# Designing a minibinder against Slr1168

The target is the Slr1168 protein from Cyanophyceae.

Target sequence: MLTVTNYPHIRKIDDQPAHLERLPRIQVAHIVMDYLSHGWSVDEMCRQHPYLKPSEAYSAMGYYFDHQEEVDQQIQEQWQSIQEADSQPKSPFYSRLRSRGIL

Starting binder sequence: SNLTKKEKIDEKKFKEAAEEFEGIAKEAEKTGKGDLQVLIDLPVFLKVAKKTNHKKEAVKLAKKLSRMLGLTGLFKKIIKSFDPEIYKIYKQN

In silico complex, binder last:
Amino acid sequence: MLTVTNYPHIRKIDDQPAHLERLPRIQVAHIVMDYLSHGWSVDEMCRQHPYLKPSEAYSAMGYYFDHQEEVDQQIQEQWQSIQEADSQPKSPFYSRLRSRGIL
Amino acid sequence: SNLTKKEKIDEKKFKEAAEEFEGIAKEAEKTGKGDLQVLIDLPVFLKVAKKTNHKKEAVKLAKKLSRMLGLTGLFKKIIKSFDPEIYKIYKQN
């Protein structure tokens, strides 16, 4: 179910991660990780990501600070999935590299 | 050439892995799906880079793909977690 937010350019549907309305692939969690990991200002984020509009980046950061637990959980879940890859069946990419003697 | 036989083999292995990893990332960008799979495959690609001694080239490609996908923060975190030498190269470039 689509949820109306107080933040323009940000779309929230049911339990899906909040994301940009114009570019749904781009999650608020991804923008926040750029901020947390690099210490970038919005100006620097937009220089690094020419597809990103300043209004979208500011709105995503605003959403984050009002919804920190939600977004932090999304970041943590993505990180946990990445870390669990070593304890689960190997990816098709890994398998192909092994079969070709690359790994 | 100026490369030993082992270095030529390693270069070929690295280029094959890099081409495939880049293809995975480009497909994810094109379809809007598969970002998690790219993130899971990044350490696999970096393992090839480490074994073949192509760390600088791998970092260059990883940075390019991370900006294309909007995943630079997560790429940085993964690289930091994977290998301190590769992370040092990442920070310098």

All structures and binding effects described here are inferred by computation, and none has been measured.

## Round 1: R67N

The mutation R67N, in binder helix 3, is predicted to be damaging. Arg67 hydrogen-bonds through its backbone to target His49, and Asn67 also bonds to that histidine. Nearby, however, binder Gly70 loses its bond to target Tyr51, and binder Thr72 leaves target His38 for His49. This disturbance may outweigh a new bond from binder Lys76 to target His38. The starting design remains the parent sequence.

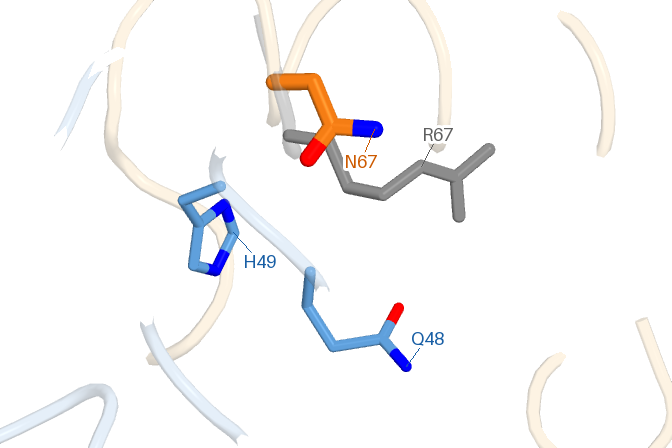
R67N beside target Gln48 and His49, with the old side chain in gray, the new one in orange and target residues in blue. These views use one predicted model apiece and draw its polar contacts as dashes; the discussion ignores those that don't recur across predictions.

## Round 2: E16Y/T72W

E16Y/T72W is predicted to destabilize the complex and is dropped. In binder helix 1, Tyr16 extends the old contact with target Ile102 to Leu97 and Arg100, while binder Glu20 loses its salt bridge to that arginine. In helix 4, Trp72 lies against target His49 and Tyr51, giving up threonine's hydrogen bonds to Asp34 and His38. The aromatic packing may not repay the lost polar contacts, though neither mutation can be blamed alone.

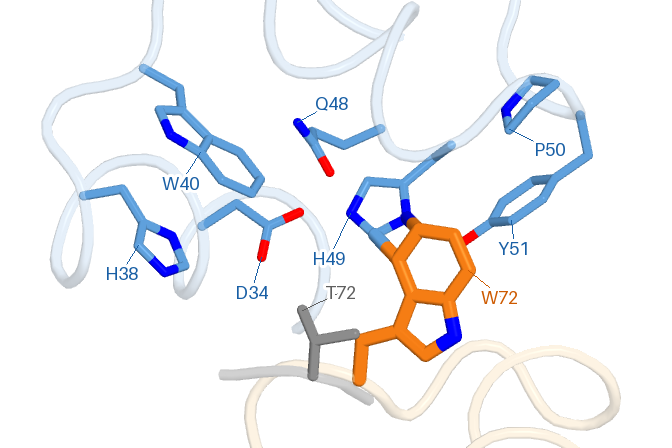
T72W among target Asp34, His38, Trp40, His49 and Tyr51.

## Round 3: F21L/I24V

F21L/I24V is predicted to be tolerated, but brings no gain and is not kept. Both helix 1 residues rest on target Phe93 in the parent sequence. Leu21 still does, whereas Val24 only grazes it and target Arg96. Binder Glu20 gains packing against target Leu97 and Arg100, which may offset the smaller side chains.

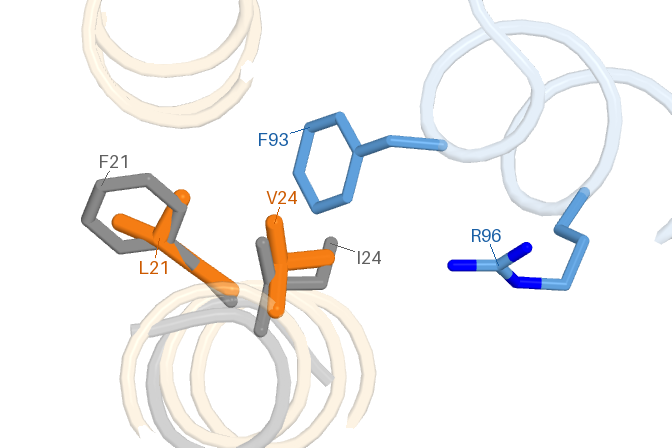
F21L/I24V beside target Phe93 and Arg96.

## Round 4: L74V

L74V, in binder helix 4, is inferior by the score, so leucine stays. Both side chains lean on target Met33, and the contacts do not explain the difference. Valine's shorter reach and lower helix propensity are possible causes.

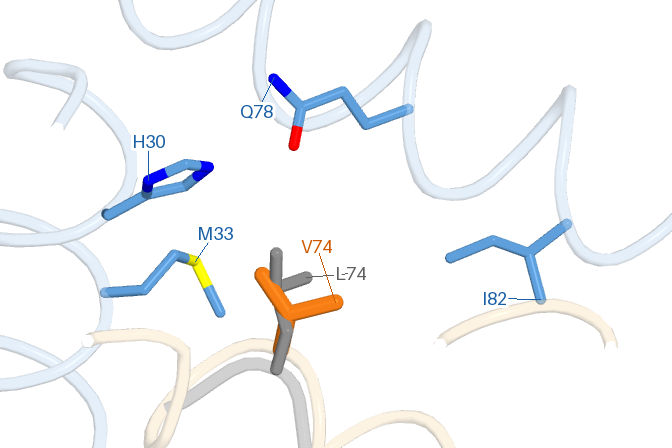
L74V with target His30, Met33, Gln78 and Ile82.

## Round 5: L39V/R67Y

The pair L39V/R67Y is predicted to be damaging and is discarded. In binder helix 2, Val39 keeps leucine's contact with target Ile82. Tyr67 loses the backbone bond to target His49 and finds no lasting partner, while binder Thr72 releases target Asp34 and His38. As in round 1, replacing Arg67 coincides with disruption around binder position 72, suggesting that the arginine helps organize this region.

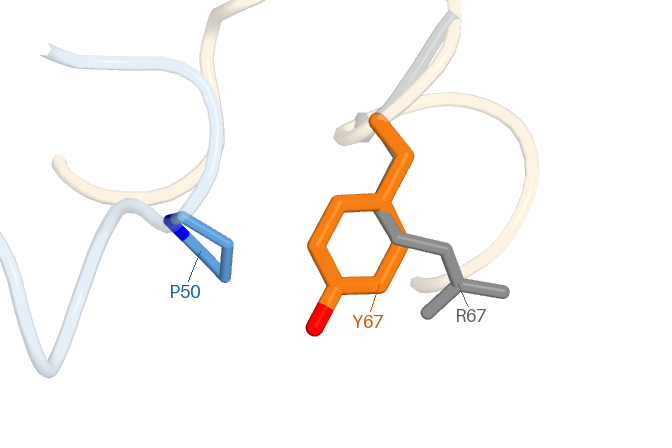
R67Y near target Pro50, with the old binder overlaid on the new pose.

## Round 6: G70S/K76R

By the score, G70S/K76R is inferior, and the parent sequence stands. In the loop before binder helix 4, Ser70 trades glycine's backbone bond to target Tyr51 for packing against Ile26 and Tyr51. Binder Arg76 bonds to target His38 in place of the Ser37 backbone, and binder Thr72 loses its bonds to target Asp34 and His38. Glycine may permit a loop shape that other residues disfavor, although the two mutations are not separated.

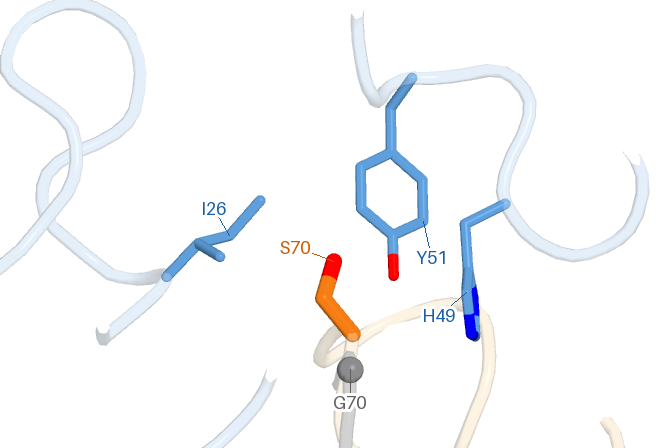
G70S with target Ile26, His49 and Tyr51.

## Round 7: T72A

T72A is predicted to stabilize the complex greatly, and this design becomes the parent sequence. Threonine hydrogen-bonds to target Asp34 and His38, whereas alanine bonds to His38 through its backbone and nestles against Trp40. Elsewhere, binder Lys47 gains a salt bridge to target Asp86, and binder Lys51 bonds to the backbone of target Ile102. A smaller residue here plausibly lets the whole binder settle better, even at the cost of a hydroxyl group.

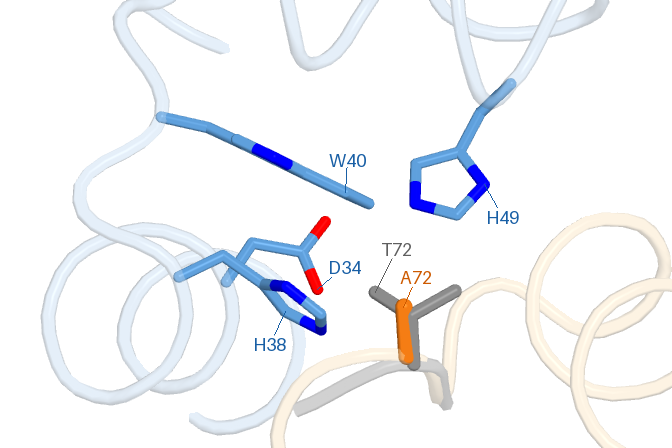
T72A among target Asp34, His38, Trp40 and His49.

## Round 8: E29A/G70K

E29A/G70K is predicted to be severely damaging and is not adopted. In binder helix 1, Ala29 loses glutamate's faint contact with target Arg25. Binder Lys70 forfeits the backbone bond to target Tyr51 and merely brushes Gln68. The binder shifts on the target, breaking the salt bridge from its Asp35 to target Arg25. This again fits a need for glycine in the loop, though E29A may contribute.

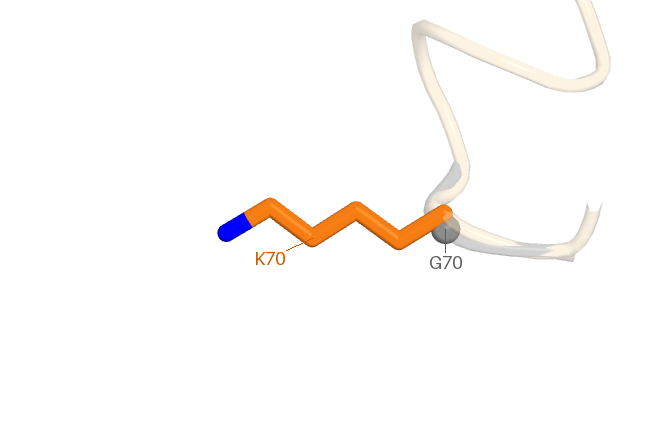
G70K with the old binder overlaid on the new pose and no target residue close enough to draw.

## Round 9: D41N

D41N, in binder helix 2, is predicted to destabilize the complex strongly, so aspartate is retained. Asparagine preserves both the hydrogen bond to target Ser91 and the packing against Phe93. The losses lie elsewhere: binder Phe45 leaves target Phe93, and binder Lys47 and Lys51 lose the links gained in round 7. Since the two side chains are similar in shape, the negative charge may be what matters.

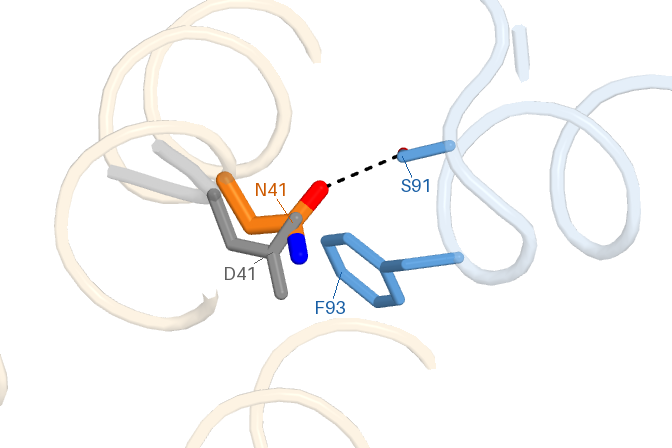
D41N beside target Ser91 and Phe93.

## Round 10: E16S/L36I

E16S/L36I is far inferior by the score and is set aside. Binder Ser16 hydrogen-bonds to target Arg100 instead of resting on Ile102. In helix 2, Ile36 loses leucine's contact with target Ser81. Binder Lys47 also parts from target Asp86, and binder Arg67 from target Gln48 and His49. Such scattered losses suggest a poorer overall fit, which cannot be assigned to either mutation.

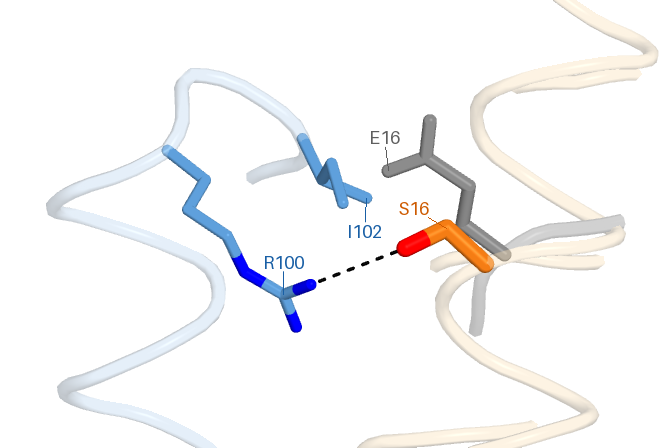
E16S near target Arg100 and Ile102.

## Round 11: F21Y

F21Y is predicted to be highly damaging, leaving the parent sequence unchanged. Either ring meets target Phe93, and only the salt bridge from binder Lys47 to target Asp86 disappears, so the contacts explain little. Given that leucine is tolerated in round 3, this position may need a nonpolar side chain, since a hydroxyl is costly to bury without a partner.

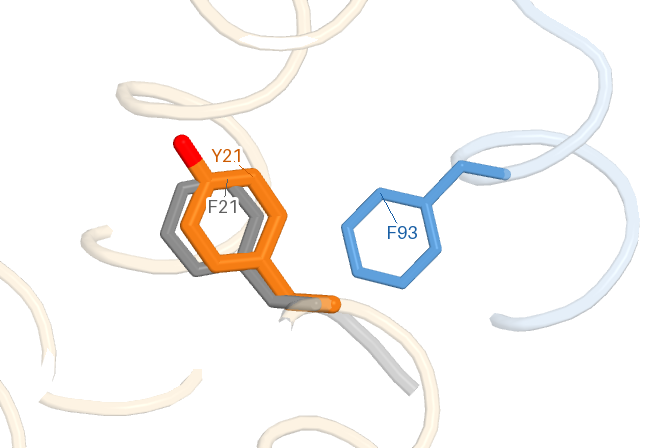
F21Y beside target Phe93.

## Round 12: M68I/A72S

M68I/A72S is predicted to be advantageous, and both mutations enter the parent sequence. In binder helix 3, Ile68 only skims target Arg25 and Tyr51, as methionine does. Binder Ser72 keeps alanine's contacts with target His38 and Trp40 and adds a hydrogen bond to His49. A hydroxyl on a side chain that is still small is a plausible source of the gain, but M68I may share the credit.

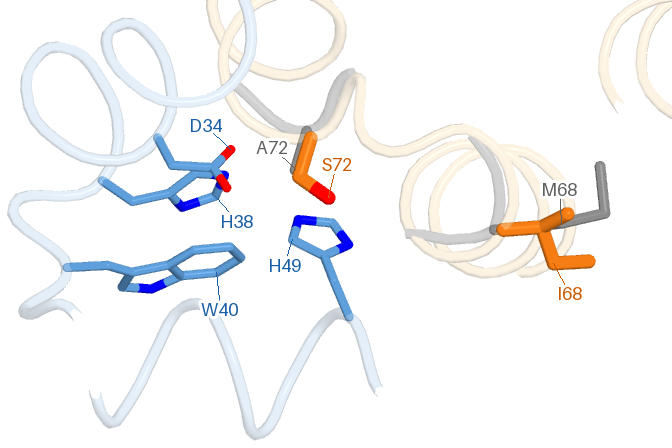
M68I/A72S with target Asp34, His38, Trp40 and His49.

## Round 13: I40K/L74Y

I40K/L74Y is superior by the score and is carried forward. In binder helix 2, Ile40 touches only target Ala85, while Lys40 also lies along Ser81 and Ile82 and hydrogen-bonds to that serine. Binder Tyr74 keeps leucine's contact with target Met33, adds His30 and Gln78, and hydrogen-bonds to the glutamine. Both new side chains combine a nonpolar body with a polar tip, which seems to suit these chemically mixed helical surfaces.

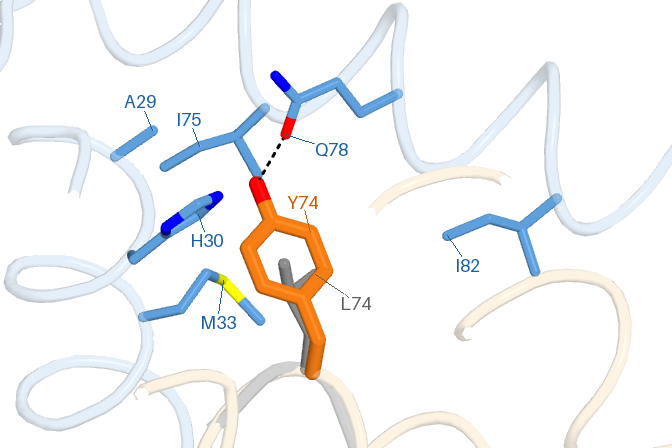
L74Y among target His30, Met33, Ile75, Gln78 and Ile82.

## Round 14: K40V

K40V is predicted to destabilize the complex, so lysine stays. Valine reaches only target Ala85, losing the packing on target Ser81 and Ile82 and the hydrogen bond to the serine. This single mutation shows that lysine is favored over valine here, probably for its length and polar end.

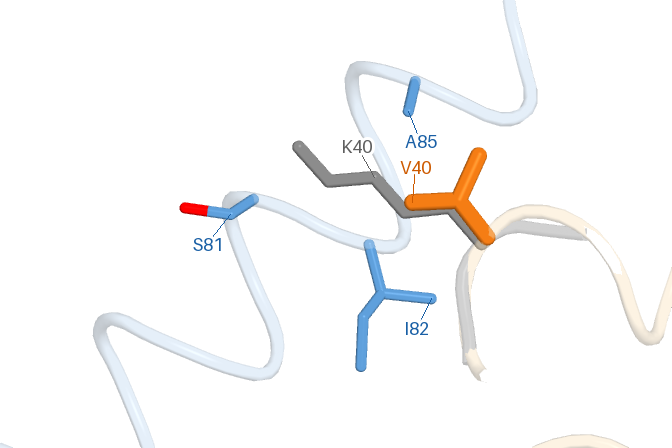
K40V beside target Ser81, Ile82 and Ala85.

## Round 15: L71E/I78L

L71E/I78L, in binder helix 4, is predicted to be very damaging and is rejected. Leu71 rests against target His30, whereas Glu71 has no stable contact. Binder Leu78 keeps isoleucine's contact with target Ile82 but loses Trp79. The binder moves, and its Lys40 separates from target Ser81. A charge at a packing position, the altered branching at position 78, or both could be responsible.

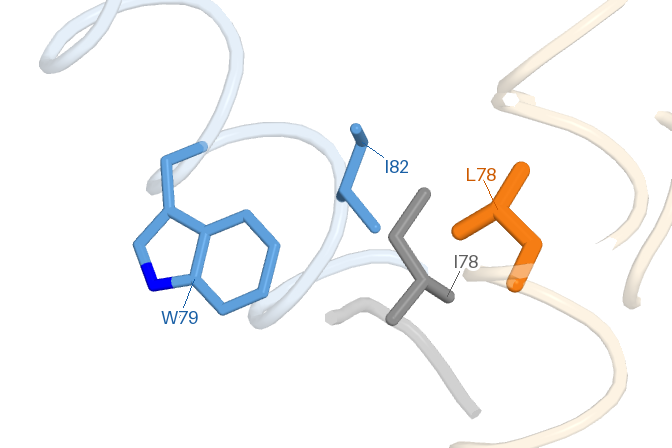
I78L beside target Trp79 and Ile82.

## Round 16: K40R/V48S

K40R/V48S is predicted to be tolerated, with too little change to replace the parent sequence. Like lysine, binder Arg40 hydrogen-bonds to target Ser81 and touches Ala85. Further along helix 2, Ser48 makes only glancing contact with target Ile102 and Leu103, where valine packs. Binder Lys47 and Lys51 gain contact with target Leu103 and may compensate.

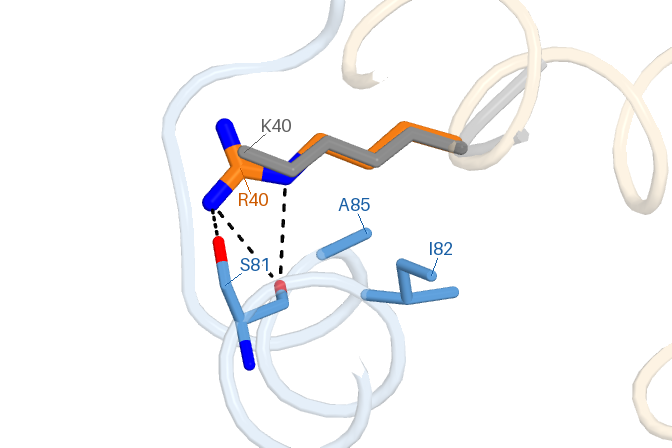
K40R with target Ser81, Ile82 and Ala85.

## Round 17: E20M/S72F

E20M/S72F is far inferior by the score and is not kept. In binder helix 1, Met20 still lies against target Phe93 and Arg96 and adds Leu97, but cannot form glutamate's salt bridges to Arg96 and Arg100. Binder Phe72 contacts target Trp40, Gln48 and His49 without serine's hydrogen bonds to His38 and His49. Both mutations exchange polar bonds for nonpolar surface, and either could account for the decline.

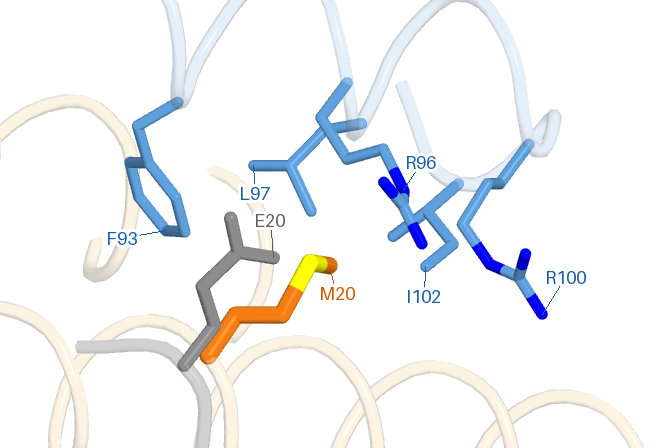
E20M among target Phe93, Arg96, Leu97 and Arg100.

## The final design

The best design is the one from round 13, which carries I40K/M68I/T72S/L74Y relative to the start. It is far superior to the starting binder by the score, and its interface is predicted with confidence.

Final binder sequence: SNLTKKEKIDEKKFKEAAEEFEGIAKEAEKTGKGDLQVLKDLPVFLKVAKKTNHKKEAVKLAKKLSRILGLSGYFKKIIKSFDPEIYKIYKQN

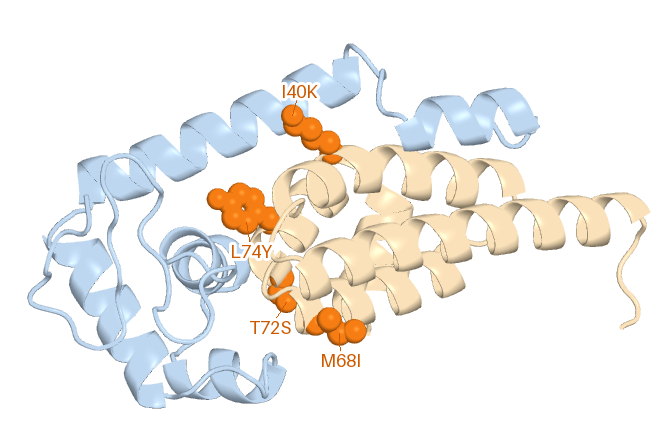
The whole final complex, with the target in pale blue, the binder in pale orange and side chains that differ from the start as orange spheres.

## What this target wants from a binder

The predictions favor a small residue, alanine or serine, at binder position 72, facing target His38, Trp40 and His49. On the neighboring helical surfaces they favor long side chains with polar tips: tyrosine at 74 for target His30, Met33 and Gln78, and lysine or perhaps arginine at 40 for target Ser81. Binder Leu71 and Ile78 supply nonpolar packing alongside.

Around target Phe93, the favored design places nonpolar residues at binder positions 21, 24, 44 and 45, with aspartate at 41. Acidic residues meet the target's arginines, with binder Glu20 pairing with Arg96 and Arg100, and binder Asp35 with Arg25. Binder Arg67 and Gly70 appear worth keeping for their backbone bonds to target His49 and Tyr51.

The predictions for single mutations argue against tyrosine at binder position 21, asparagine at 41 or 67, and valine at 40 or 74. With less certainty, paired mutations argue against large aromatics at 72, glutamate at 71, replacing Gly70 and removing the charge at 20.